Interface substitutions in a minibinder directed at bacterial carboxylesterase 1

The binder covered a surface of bacterial carboxylesterase 1 formed mainly by loops and an adjoining helix, where aliphatic and aromatic side chains lay among charged and polar ones. All structures and outcomes described here came from prediction and scoring of the interface, not from measurement.

Target sequence: MAQELLPYVEQNPSSTPNACVIWLHGLGDSGHGFAPIVPELKLPDSMSVKFVFPHAPERPVTINGGMRMRAWYDIKSLDFNSRADLDGVLESASQVEALIQEQVDNGIPTNRIVLAGFSQGGVIALHVAPRFKHKLAGVLALSTYMCEPKLLAQDATDTNRDIPIMMAHGEQDEVVPIFMGNAAYKTLTENGFNATWQTYTMQHNVCMQELSDISTWLQKLLA

Starting 65-residue minibinder: MTNIERRYLLKKYFFKEGLELYSEEIETDPEGRKQYENLEKKYKKLYEEYIELKREGKDDGEFKF

Predicted complex (target, then binder):
């Protein structure tokens, strides 16, 4: 039995969409959290970009005392033997791939689809894109890191080796330390991916200058 | 669990990940060695910083990651 698609918030352009951004929120947020950025991107009316903001499933989260919250994967304790929840990442990756397929079924080709993710959502975007069987338009990886970075060389294919990956991080981020984002960036470039790295004077956030730079980047990609 | 404790656990998680990441570069990359040593210093101080914040009793609201 095929799994149902994650529920999501959708923001549609005024005309038939020919591009899509799938935007993955951080731990404990929802698809509603980032939806207000769409008018702030100020994309020209000539661009027909649909934004899809899925809700991560509710799951128990170890660092939240085992209480349920919207999470793409578990943040496990630093106790013995298990730090990474690779199974959770793989499950969420499968759910995101189903959303990509839905856009294809609705007439948007994969090479006009951007995967965007903030924090925990960025981990999923950086997992999916290097392994995905069809060419995407690009990746936005915001205030994030890479789960199990050594697996990239083993798993990655050439399909998305050349797509732009915009990585951004707050210099004062006290939640995902900037060295983790920079390490993900180096892992990607050392494996031949087309990643760029930009920092901003902010904490764990997406500031207005970052949104402006994202808008410029999207306009270049999806014009 | 308080947000002070959540931040401590997340820092501990990421600093430990970072130490493992850079441990492979210690012998072959001066930049990796510098990053490892800086991170190790910070990792050793995390518990004391947590205890100081806990003693102050401040909680700055909802935690997001």
């Amino acid at each position: 039995m095929a799994q149902e698609l994650l529920p999501y918030v959708e923001q549609n352009p005024s005309s038939t969409p020919n591009a899509c951004v799938i935007w993955l929120h951080g731990l404990g947020d929802s698809g509603h959290g980032f939806a207000p950025i769409v008018p702030e991107l100020k994309l020209p009316d000539s661009m027909s970009v649909k934004f899809v903001f899925p809700h991560a499933p509710e799951r128990p989260v170890t660092i939240n005392g085992g209480m349920r919250m919207r999470a793409w994967y578990d943040i496990k304790s630093l106790d013995f033997n298990s730090r990474a929840d690779l199974d959770g990442v793989l499950e969420s990756a499968s759910q995101v791939e189903a959303l990509i397929q839905e856009q294809v079924d609705n007439g948007i080709p994969t090479n006009r689809i951007v995967l965007a993710g903030f924090s925990q959502g960025g981990v999923i975007a950086l997992h999916v894109a290097p392994r995905f069987k069809h060419k995407l338009a690009g990746v936005l990886a915001l205030s994030t890191y890479m789960c199990e970075p050594k697996l990239l060389a083993q798993d990655a294919t050439d399909t998305n080796r050349d797509i732009p990956i915009m990585m951004a991080h707050g210099e004062q981020d006290e939640v995902v330390p900037i060295f983790m984002g920079n390490a993900a960036y180096k892992t990607l470039t050392e494996n031949g991916f087309n990643a760029t790295w930009q920092t901003y004077t902010m904490q764990h956030n997406v500031c207005m200058q970052e949104l402006s730079d994202i808008s410029t980047w999207l306009q270049k990609l999806l014009a | 669990m308080t947000n002070i404790e959540r931040r401590y656990l997340l820092k501990k998680y990421f600093f430990k990940e970072g130490l493992e990441l850079y441990s492979e570069e210690i012998e072959t990359d001066p930049e990796g060695r510098k990053q490892y040593e800086n991170l190790e210093k910070k990792y050793k101080k995390l518990y004391e910083e947590y205890i100081e914040l806990k003693r102050e009793g401040k909680d700055d609201g909802e935690f997001k990651f």

Each mutant was made from the best design so far and compared with it. Substitutions always refer to the binder, and were carried forward only where stated.

1. M1W/Y22R was far inferior to the starting design by the score. Binder Met1 had only grazed target Ile63, as had binder Tyr22, in the first helix, target Phe179. The mutant could not be placed reliably on the target, and these marginal contacts neither explained the loss nor showed which substitution caused it.

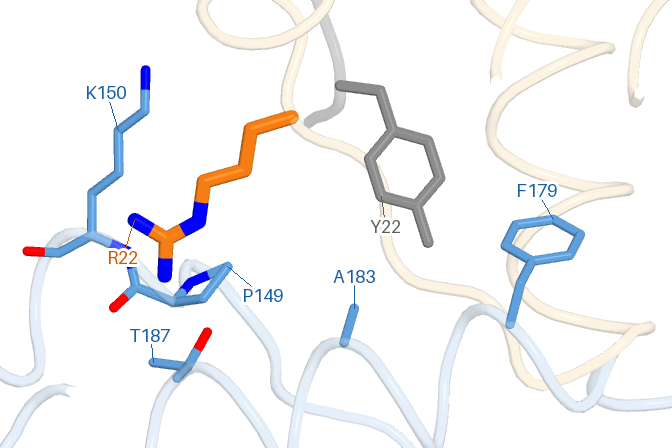
Y22R, overlaid on the earlier pose, near target Pro149, Phe179 and Ala183, with the old side chain gray, the new one orange and target residues blue. Here and below, any dashes link polar atoms that lie close in one sampled model; only those that persist from model to model count as bonds in the text.

2. F14R gave a much poorer predicted binder. From the first helix, binder Phe14 had rested against target Tyr145, Val176, Pro177 and Met180, whereas the mutant had no dependable binding mode. This largely nonpolar patch probably could not compensate for burying a charge.

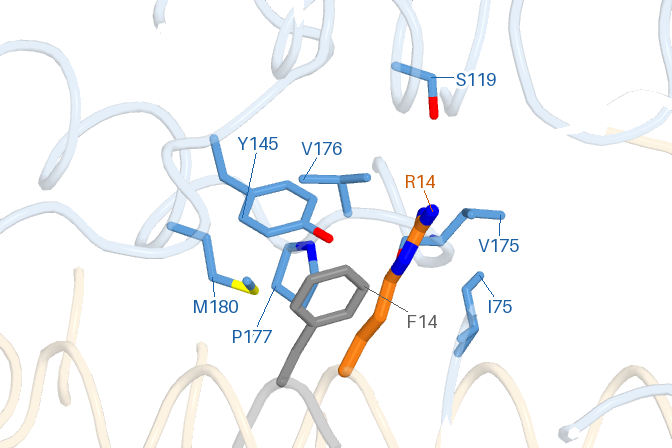
F14R among target Tyr145, Val176, Pro177 and Met180.

3. The calculation disfavored L10A/E20K. In the binder's first helix, Leu10 had packed against target Ile63 and Glu20 had formed a salt bridge with target Arg83. The mutant's placement was uncertain. Either reduced hydrophobic surface or repulsion between lysine and arginine could have contributed.

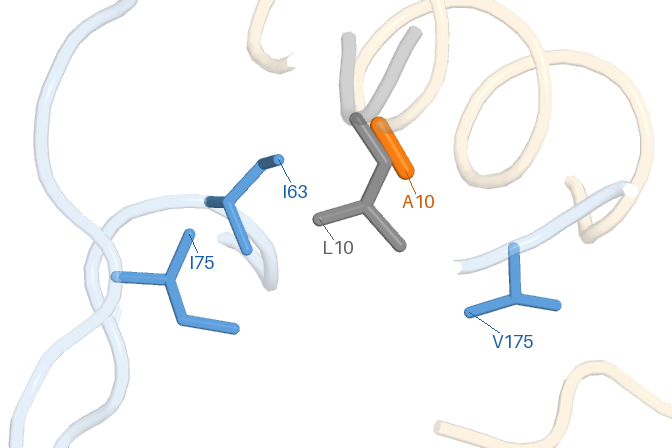
L10A beside target Ile63, Ile75 and Val175.

4. K12V was inferior by the score. Binder Lys12 had made only glancing contact with target Leu78, too little to explain why the mutant lacked a well-defined position. The branched side chain of valine may have suited the first helix less well.

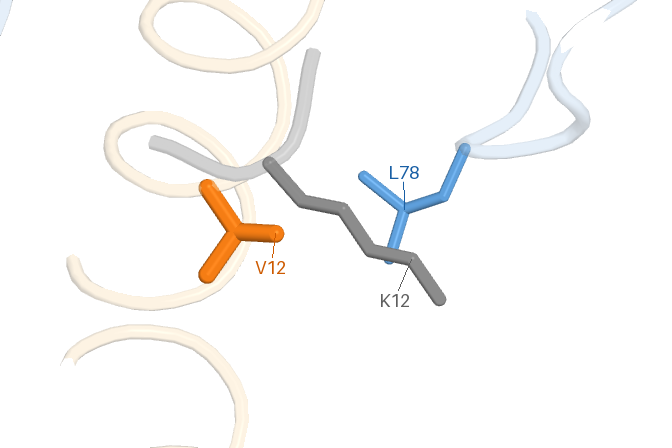
K12V next to target Leu78.

5. E24R was strongly disfavored by the calculation. Glu24, in the binder's first helix, had paired with target Lys150, and no reliable complex emerged after the substitution. Reversing the charge presumably turned an attraction into a repulsion.

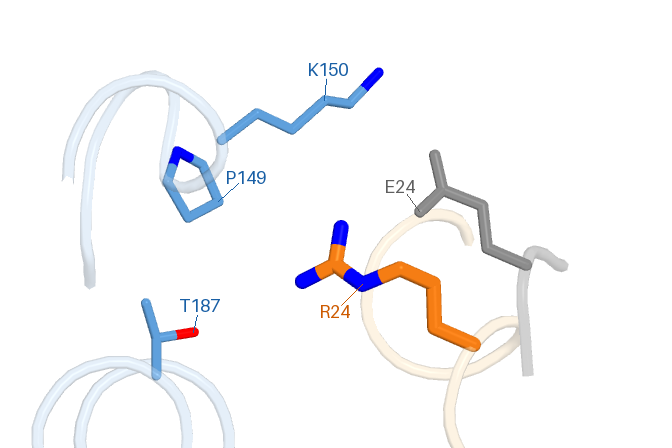
E24R with target Pro149, Lys150 and Thr187.

6. With F15E/Y22K, the design became a far poorer predicted binder. Binder Phe15 had lain against target Pro177 and Phe179, and binder Tyr22 had brushed the latter. Replacing both first-helix rings with charged groups left the binding mode unresolved, plausibly because this nonpolar surface suited them poorly, although their effects could not be separated.

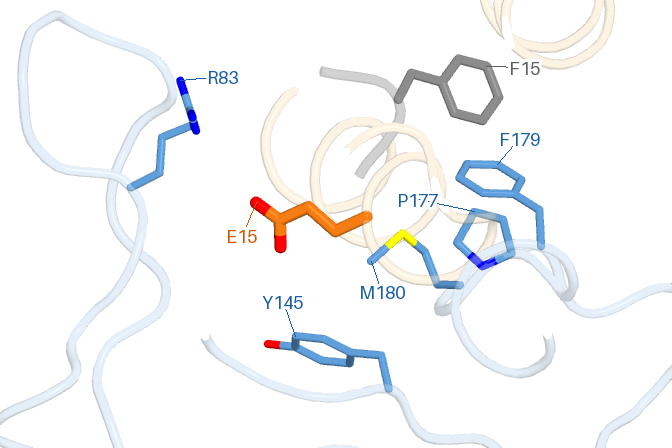
F15E, overlaid on the earlier pose, near target Pro177, Phe179 and Met180.

7. K64P proved inferior by the score. Lys64, in the binder's terminal loop, had lightly touched target Leu27, Asp29, Val175 and His204, but the mutant could not be positioned with confidence. Proline may have constrained the neighboring binder Phe65, whose backbone had hydrogen-bonded to target Ser119 and His204.

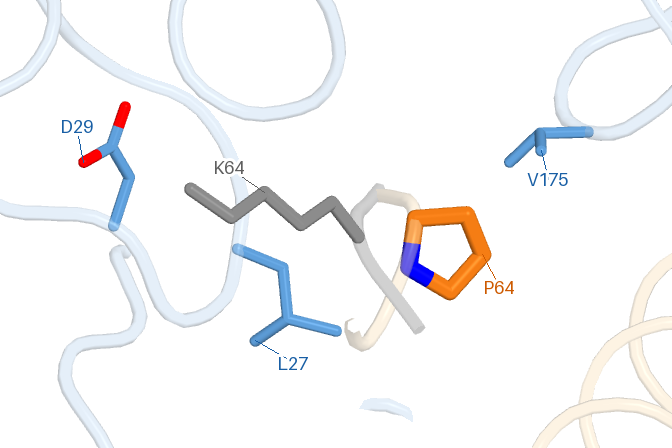
K64P beside target Leu27, Asp29 and Val175.

8. The calculation heavily disfavored E20D. Binder Glu20 had been paired with target Arg83, whereas the mutant gave no trustworthy arrangement. Aspartate keeps the charge but is one methylene shorter, so reach may have mattered. That would not explain the size of the loss, since the mutant containing E20K had suffered less.

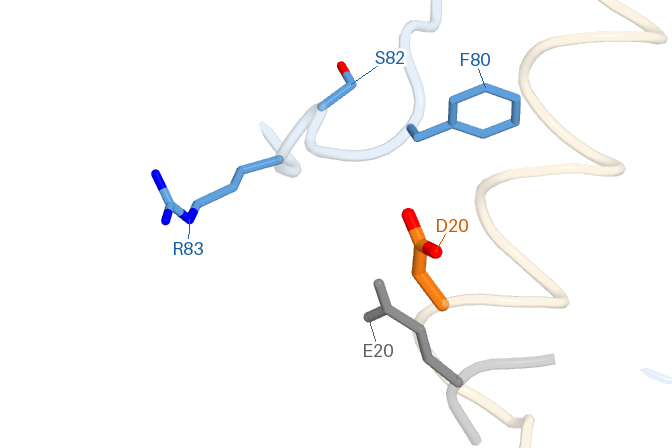
E20D near target Phe80, Ser82 and Arg83.

9. G32I was far superior by the score and became the best design so far. Gly32, in the binder's second helix, had made no persistent contact, whereas isoleucine packed against target Asn182, Ala183 and Lys186. The binder also shifted: its Leu9 and Tyr13 met target Ile63, and its Tyr13 reached target Ile75. Meanwhile binder Phe14 left target Val176, and binder Phe15 left target Pro177 and Phe179. The gain probably reflected added packing against the target helix, perhaps helped by removing a flexible glycine.

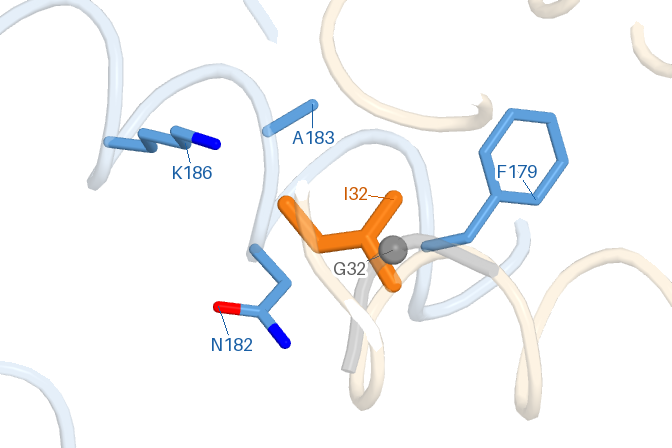
G32I, with the old binder overlaid on the new pose, near target Asn182, Ala183 and Lys186.

10. D29E was equivalent by the score to the G32I design and was not retained. Either acid at this binder loop position lay against target Lys186 and formed a salt bridge with it. Glutamate also approached the like charge of target Glu190, while binder Glu31 lost its hydrogen bond to target Asn182 and binder Ile32 lost contact with target Lys186, all with little net effect.

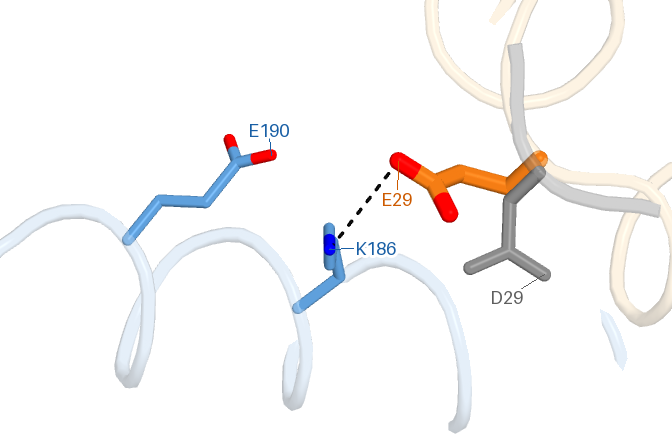
D29E with target Lys186 and Glu190.

11. Y22L yielded a much poorer predicted binder. In the shifted pose, binder Tyr22 had hydrogen-bonded to the backbone of target Met146 and packed against target Pro149, Met180, Ala183 and Ala184. The mutant had no credible placement, suggesting that a smaller, purely nonpolar side chain could not replace the ring and its hydroxyl.

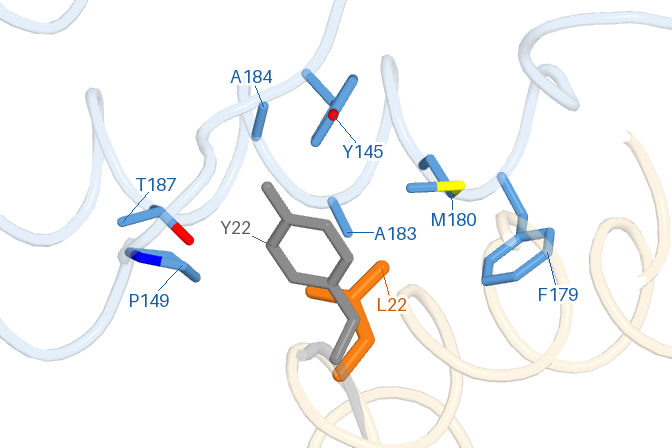
Y22L, overlaid on the earlier pose, among target Pro149, Met180, Ala183 and Ala184.

12. By the score, G18L/T28K was far inferior. In the binder's first helix, Gly18 had skimmed target Phe179 and Met180, and Thr28 had hydrogen-bonded to target Lys186. The mutant's orientation was uncertain. Leucine may have crowded a close approach, or the new lysine may have repelled the target's, but neither substitution was tested alone.

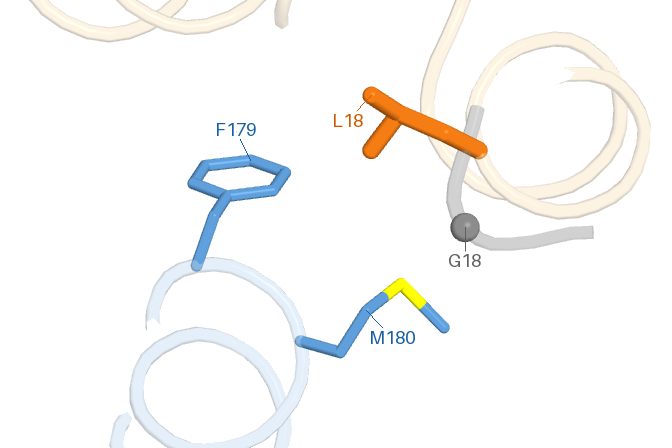
G18L facing target Phe179 and Met180.

13. Y13T was strongly disfavored by the calculation. Tyr13, in the binder's first helix, had covered target Ile63, Ile75 and Leu78, whereas threonine reached target Ile63 and Ser77. Binder Lys12, Tyr22 and Ile32 also lost contact with target Leu78, Ala184 and Lys186, respectively, although binder Phe65 gained target His204. A small polar side chain apparently could not span these aliphatic loop residues.

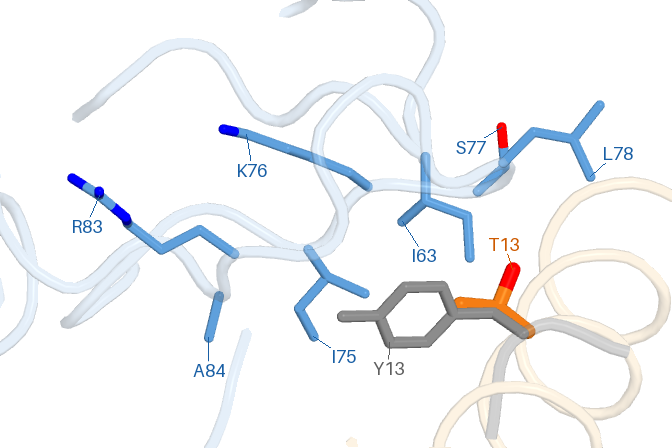
Y13T near target Ile63, Ile75, Ser77 and Leu78.

14. F14M produced a better predicted binder and was carried forward with G32I. Methionine kept the contacts of binder Phe14 with target Tyr145 and Met180 and added target Val176. Elsewhere, binder Leu10 reached target Val175 and binder Tyr13 reached target Lys76. A flexible nonpolar chain may have eased packing in this particular background.

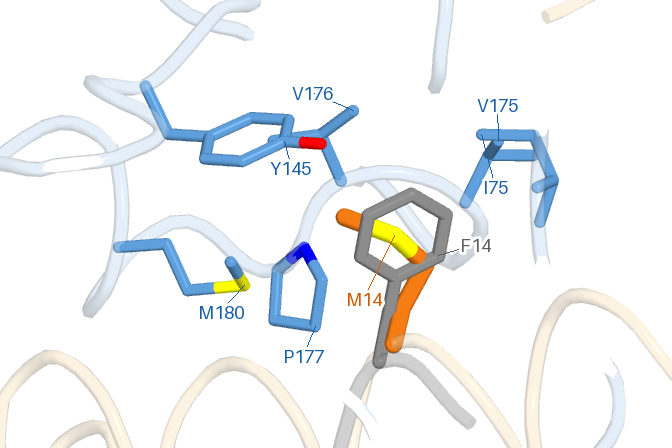
F14M among target Tyr145, Val176 and Met180.

15. The calculation was indifferent to Y13F, and tyrosine stayed. Phenylalanine preserved the packing of binder Tyr13 against target Ile75, Lys76 and Leu78 and also touched target Ile63. Together with Y13T, this suggested that the ring mattered more than the hydroxyl.

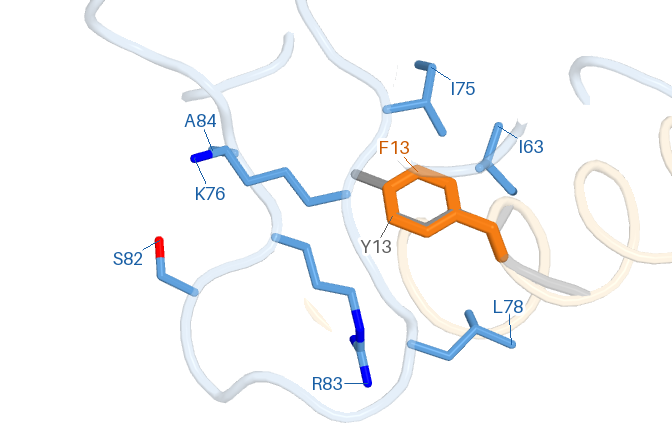
Y13F beside target Ile63, Ile75, Lys76 and Leu78.

16. L39Q/F63V was favored by the calculation, and both substitutions entered the best design so far. In the binder's second helix, Gln39 lay against target Pro177 and Phe179, as leucine had. In its terminal loop, Val63 kept the phenylalanine's contact with target Met69 but not with target Leu27. Binder Phe15 regained target Phe179, and binder Arg6 exchanged a hydrogen bond to target Asn64 for packing against target Met67. These changes did not clearly explain the gain, which could not be assigned to either substitution.

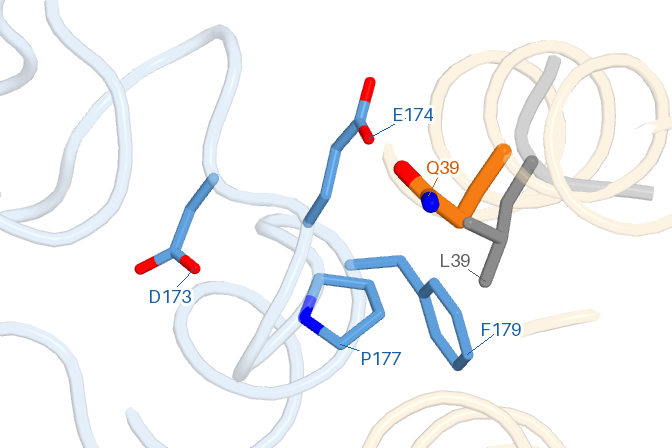
L39Q near target Glu174, Pro177 and Phe179.

17. The reversion M14F was comparable by the score, so methionine remained. Binder Met14 had contacted target Tyr145, Val175, Val176 and Met180, whereas phenylalanine contacted target Ile75, Tyr145 and Val175. The earlier advantage of methionine therefore seemed to depend on the surrounding sequence.

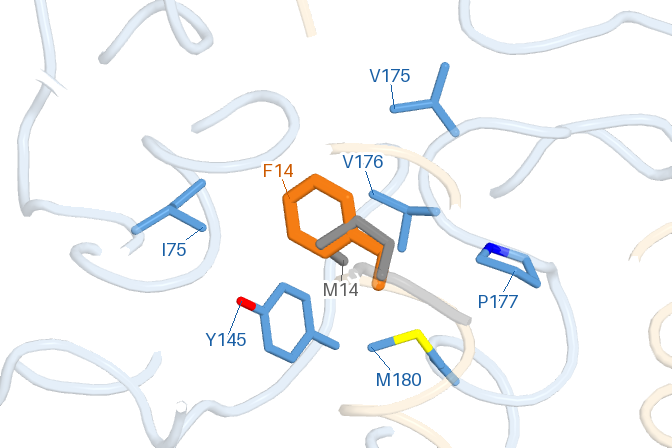
M14F among target Ile75, Tyr145, Val175, Val176 and Met180.

The best design overall carried F14M/G32I/L39Q/F63V. It was far superior to the starting design by the score, and its interface was predicted with confidence.

Final sequence: MTNIERRYLLKKYMFKEGLELYSEEIETDPEIRKQYENQEKKYKKLYEEYIELKREGKDDGEVKF

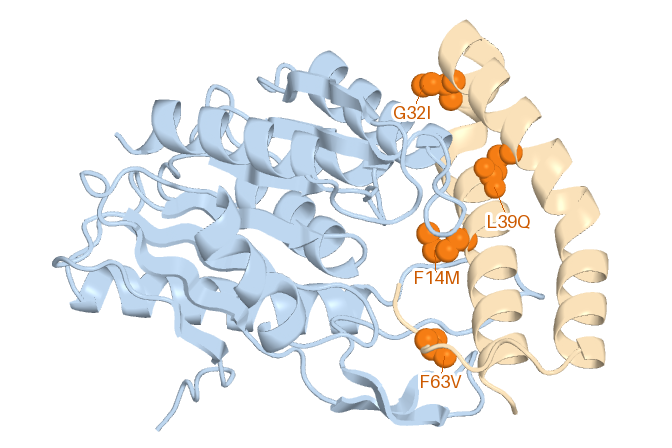
The final complex, with the target pale blue, the binder pale orange and side chains that differ from the start as orange spheres.

Taken together, the predictions favored a first helix that presented large, mostly nonpolar side chains. These were an aromatic ring at binder position 13 against target Ile75 and Leu78, methionine or phenylalanine at 14 against target Tyr145, and tyrosine at 22, able both to pack and to hydrogen-bond to the backbone of target Met146. In the second helix, they strongly favored isoleucine over glycine at 32, facing target Asn182, Ala183 and Lys186. Binder Gln39 and Val63 were supported only as a pair. In the final model, binder Phe15, Ile26, Gln35, Tyr36 and Gln39 surrounded target Phe179, while the backbone of binder Phe65 engaged target Ser119 and His204. Either acid served at binder position 29, opposite target Lys186.

The predictions disfavored arginine at binder position 14, smaller nonaromatic residues at 13 or 22, valine at 12 and proline at 64. Charge at 15 and bulk at 18 were suspect, though tested only in double mutants. Glutamate was preferred at 20 and 24 in the starting pose, but neither salt bridge appeared in the final interface, so those preferences may not extend to the shifted binder.